A lone methionine, on a loop just after two glycines, marks the surface considered here, which belongs to a response regulator receiver domain-containing protein from Alphaproteobacteria. The neighboring helices carry several glutamates along with small residues such as alanine and serine. The binder is a nanobody (VHH), numbered sequentially along its chain rather than by an antibody scheme. Every structure and every effect on binding described here is predicted by computation, not measured.

Target sequence: MTDQPLITIVDDDAGIRSSLDGLVRSLGYRVALFDSAEGFLESQAASECDCVVSDVQMPGGMTGIELISALKATGRTVPIILISAFTGQDARAEAQKAGAYCALRKPFDGEDLVTCIERALTD

Starting nanobody: EVQLVESGGGLVQPGRSLTLSCAASGFLDSFPLIGWYRQAPGKQRELVAAIVRGKPVHADSVKGRFTISRDNAKNSIYLQMNSLRPEDTALYYCAAILKSDLDPSYWGQGTQVTVSS

## Proline at position 57

The first mutant changes V to P at position 57, in CDR2. The starting nanobody has no reliable placement on the target, so the valine's partners are unknown. The mutant scores below the parent sequence. It also lacks a dependable pose, leaving no contacts to explain the loss, though proline may strain the backbone.

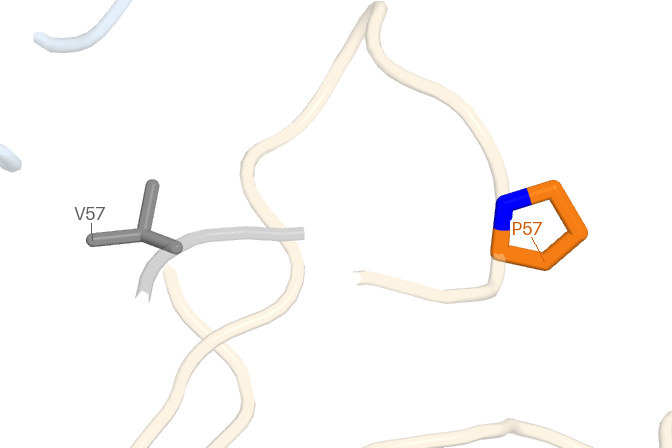
V to P at position 57, with the old binder overlaid on the new pose, the old side chain gray and the new orange; target residues, blue in other close-ups, are too distant to draw. These views use one predicted model apiece and draw its polar contacts as dashes; the text goes by what most predictions agree on, which may be fewer bonds.

## Glutamate at position 98

In CDR3, L to E at position 98 replaces a leucine with no assignable contacts. The substitution is computed to be unfavorable. The pose remains uncertain, but added negative charge plausibly suits a glutamate-rich surface poorly.

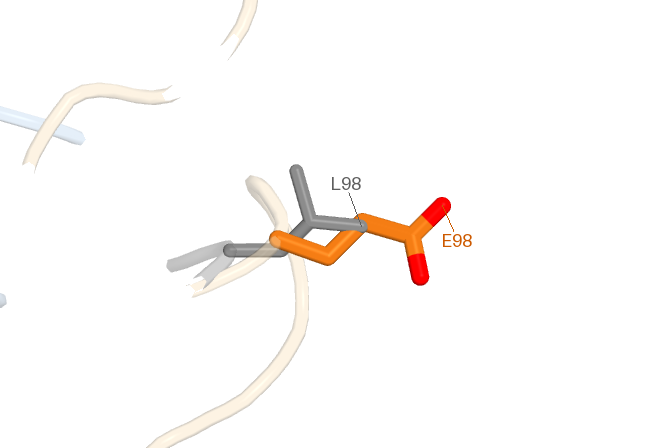
L to E at position 98, with the old binder overlaid on the new pose and no target residue near enough to draw.

## Threonine at position 97

I to T at position 97 alters the adjacent residue, whose partners are likewise unknown. This mutant ranks worse than the parent sequence. No trustworthy pose emerges to show why; threonine keeps isoleucine's branching, so the lost nonpolar surface may matter.

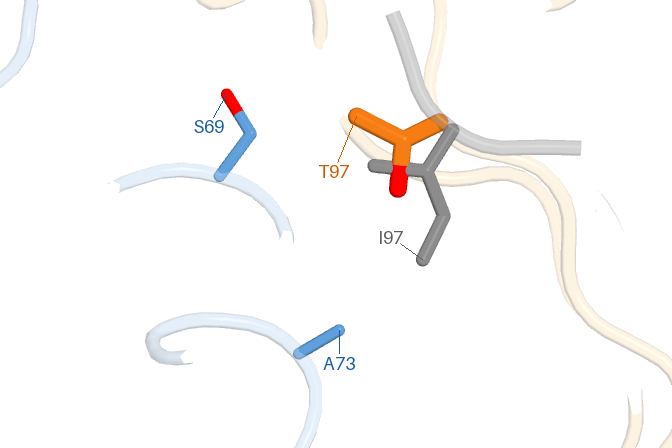
I to T at position 97, with target S69 and A73.

## Histidine at position 53

R to H at position 53 replaces a CDR2 arginine that has no defined contacts. The mutant outperforms the parent sequence in silico, and H53 is carried forward. The complex now adopts a credible pose, in which H53 hydrogen-bonds to target E66 and rests against it. Although arginine could pair with glutamate, a compact polar ring probably fits this spot better than a long, flexible chain.

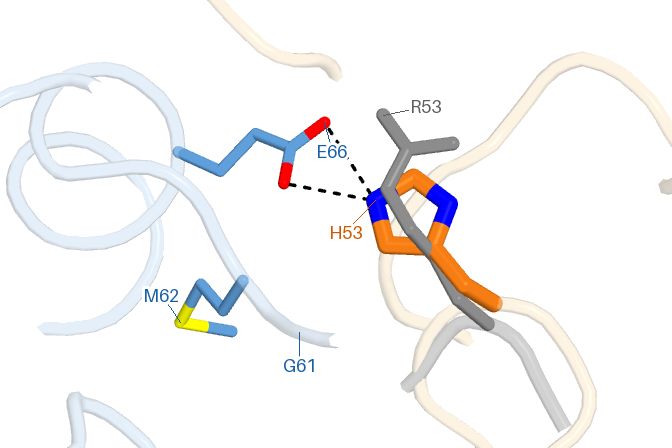
R to H at position 53, with target G61, M62 and E66.

## Glutamine at position 100

S to Q at position 100 changes a CDR3 residue that has a backbone hydrogen bond with target S69. The mutant scores about level with the parent sequence, which keeps its serine. Q100 makes no persistent contact with the target, suggesting that the bond contributes little or that its loss is offset.

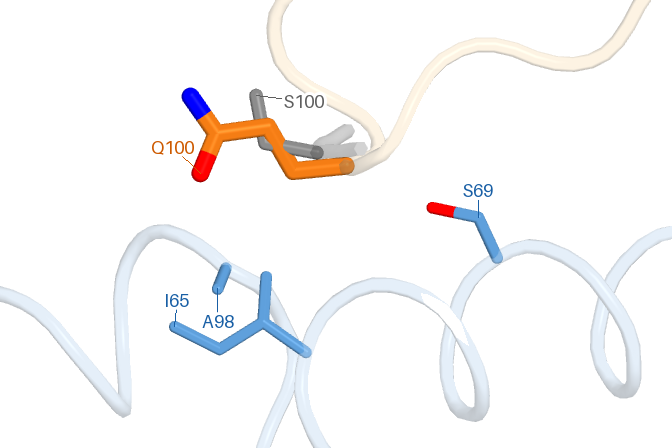
S to Q at position 100, with target I65, S69 and A98.

## Tyrosine at position 97

The binder's I97 now lies against target S69, and I to Y at position 97 puts an aromatic ring there. The modelled interaction gets much weaker. The nanobody can no longer be placed reliably. Taken with the threonine result, this suggests a need for a medium-sized nonpolar side chain.

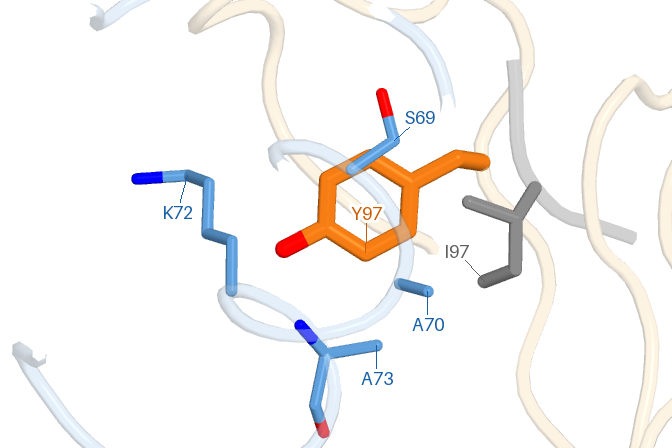
I to Y at position 97, with target S69, A70, K72 and A73.

## Phenylalanine at position 52

V to F at position 52 enlarges a CDR2 side chain that touches the target's loop methionine, M62. The mutant ranks far worse than the parent sequence. Its pose is unresolved. Both side chains are hydrophobic, so the likely problem is too little room for the ring.

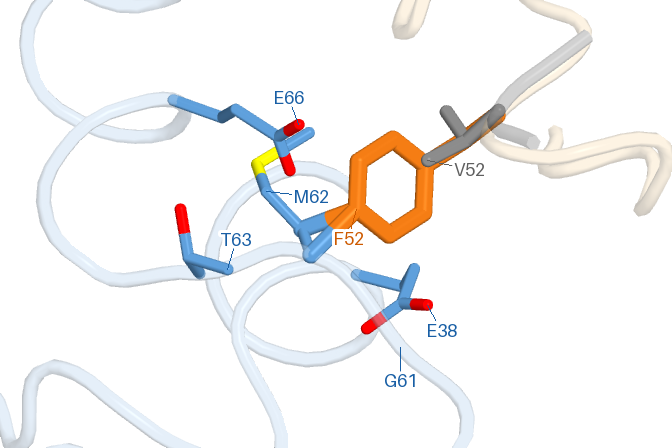
V to F at position 52, with target E38, G61, M62, T63 and E66.

## Glycine at position 53

H to G at position 53 removes the ring that touches and hydrogen-bonds to target E66. The mutant underperforms the parent sequence in silico. The defined pose disappears, consistent with the histidine helping to anchor CDR2, although glycine may also loosen the loop.

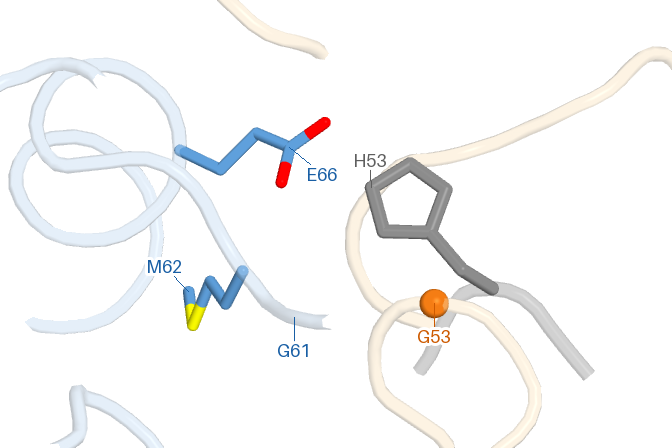
H to G at position 53, with target G61, M62 and E66.

## Isoleucine at position 105

S to I at position 105 replaces a CDR3 serine that has no lasting contact with the target. The substitution is computed to be favorable and joins H53 in the parent sequence. I105 settles against target A73, whose methyl group is a natural partner for an aliphatic side chain. Elsewhere, binder H53 gains contact with target G61, binder Q44 loses a hydrogen bond to target R76, and binder D60 is no longer close to the like charge of target E42. The new hydrophobic contact probably helps, though these shifts may also contribute.

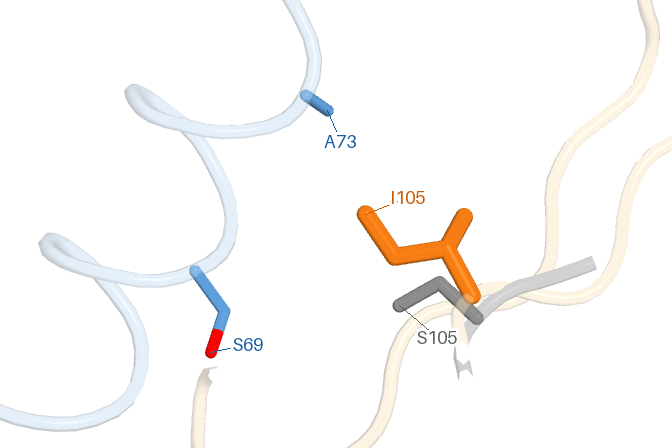
S to I at position 105, with target S69 and A73.

## Asparagine at position 58

H to N at position 58 alters a CDR2 residue linked to target E42 by a backbone hydrogen bond. The mutant scores below the parent sequence. N58 keeps that bond, so the contacts do not account for the difference.

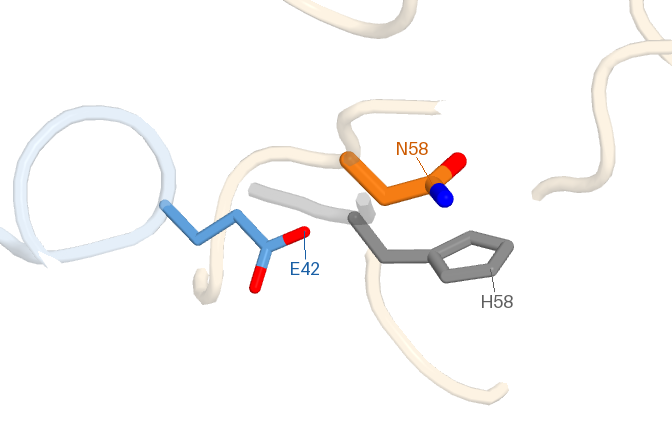
H to N at position 58, with target E42.

## Tyrosine at position 57

V to Y at position 57 replaces a valine that now nestles against target E38 and E42. The substitution is computed to be strongly unfavorable. No convincing pose remains. Valine may fit closely along the nonpolar stems of the glutamates, where tyrosine would be too bulky.

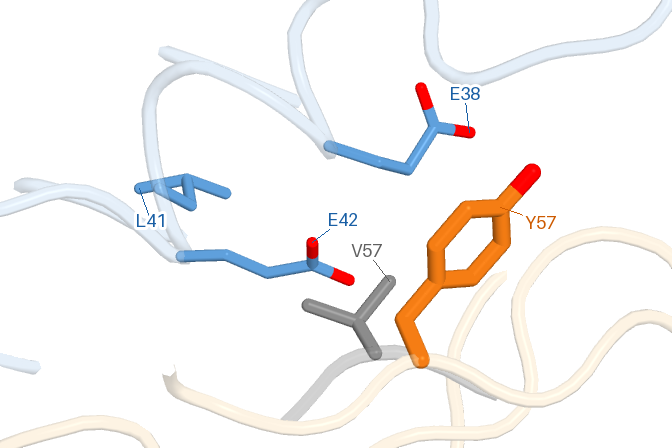
V to Y at position 57, with target E38, L41 and E42.

## Threonine at position 57

V to T at position 57 keeps the shape of the side chain touching target E38 and E42 but exchanges a methyl for a hydroxyl. The mutant scores far below the parent sequence. Its placement becomes uncertain, and size can hardly be the cause. With proline and tyrosine also disfavored, the position appears to need both valine's shape and its nonpolar character.

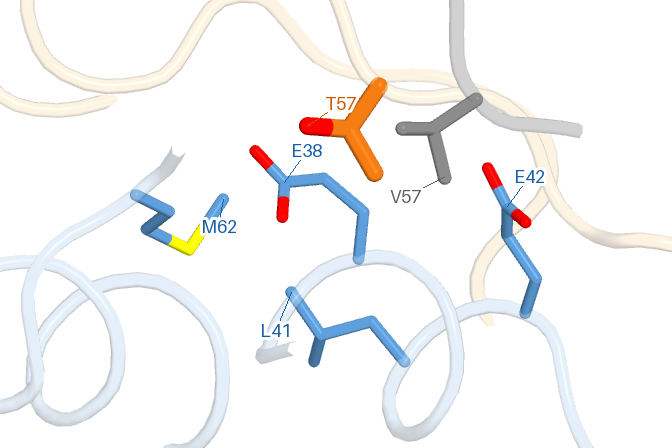
V to T at position 57, with target E38, L41, E42 and M62.

## Glutamate at position 58

H to E at position 58 places an acid on the residue that has a backbone hydrogen bond with target E42. The modelled interaction gets far weaker. The mutant has no dependable pose, and repulsion from E42 is a plausible reason why it fares worse than the neutral asparagine.

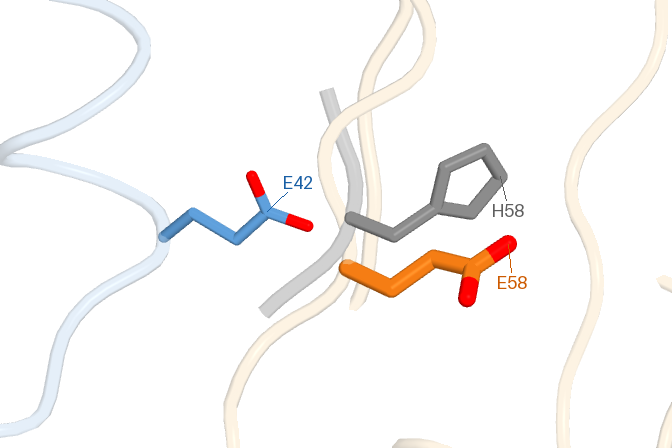
H to E at position 58, with target E42.

## Tyrosine at position 58

H to Y at position 58 sets a larger ring beside the same backbone bond to target E42. This mutant ranks worse than the parent sequence. The bond survives, as it does with asparagine, so the preference for histidine remains unexplained by the contacts.

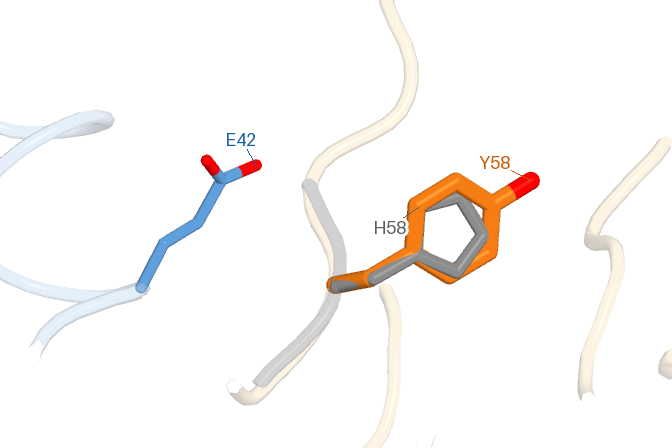
H to Y at position 58, with target E42.

## Phenylalanine at position 53

H to F at position 53 exchanges the ring that touches target G61 and hydrogen-bonds to target E66. The mutant underperforms the parent sequence in silico by a wide margin. As with arginine and glycine, the pose is poorly defined. Phenylalanine's ring cannot donate a hydrogen bond, which suggests that histidine is preferred for combining a donor with a compact shape.

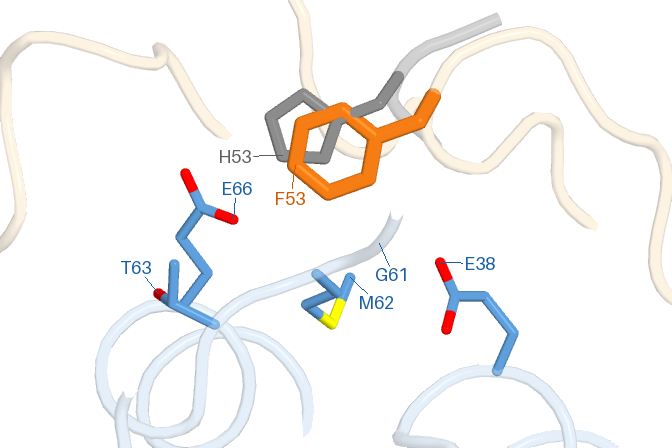
H to F at position 53, with target E38, G61, M62, T63 and E66.

## Methionine at position 32

In CDR1, P to M at position 32 replaces a proline resting against target E66. The modelled interaction gets much stronger, and the substitution is kept. M32 touches the same glutamate, while other contacts shift. Binder H53 leans on target E66 instead of G61, and binder L102 gains target I65 while leaving target K97. Binder V52 loses contact with target E38, and binder D60 again approaches the like charge of target E42. A flexible methionine may fit the stem of E66 better, or removing proline may let the loops settle differently.

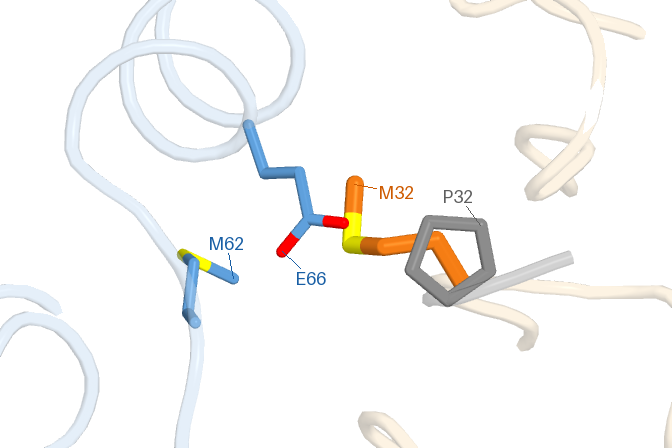
P to M at position 32, with target M62 and E66.

## What the target wants from a binder

The best design of the series combines M32, H53 and I105. It ranks far better than the starting nanobody, and its interface is predicted with confidence.

Final nanobody: EVQLVESGGGLVQPGRSLTLSCAASGFLDSFMLIGWYRQAPGKQRELVAAIVHGKPVHADSVKGRFTISRDNAKNSIYLQMNSLRPEDTALYYCAAILKSDLDPIYWGQGTQVTVSS

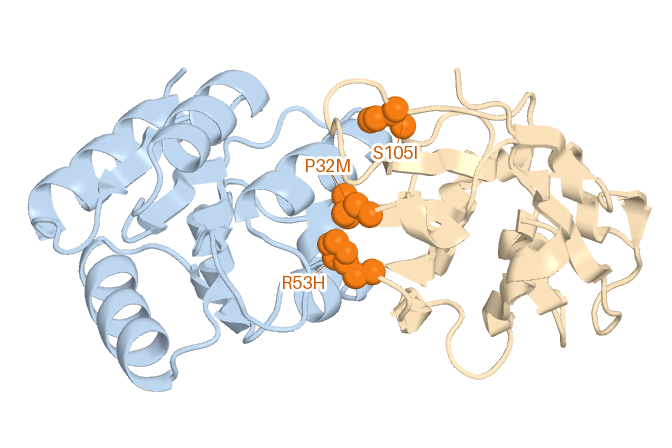
The whole final complex, with the target pale blue, the binder pale orange and the side chains that differ from the start as orange spheres.

Around target E66 and M62, the predictions favor a binder with methionine at position 32, a hydrogen-bonding histidine at 53 and a small hydrophobic valine at 52. At target E38 and E42, they favor the nonpolar valine at 57 and histidine at 58. Target E42 also forms a salt bridge with framework K63 and a backbone hydrogen bond with framework D60, despite the latter's like charge.

Along the target helix from I65 to T74, the predictions favor aliphatic CDR3 side chains: I97 against target S69, L102 against target I65 and E66, and I105 against target K72 and A73. The binder's Y37 and R45 hydrogen-bond to the backbone of target A70 and A73, respectively, and its W107 lies against A73. The roles of L102 and the framework residues rest on the modelled structure alone, since none is varied.

The predictions disfavor large aromatic rings at binder positions 52, 53, 57 and 97, threonine in place of the aliphatic residues at 57 and 97, proline at 32 or 57, and glutamate at 58 or 98. Acidic as this site is, they mostly favor closely fitted nonpolar side chains, supported by well-placed hydrogen bonds.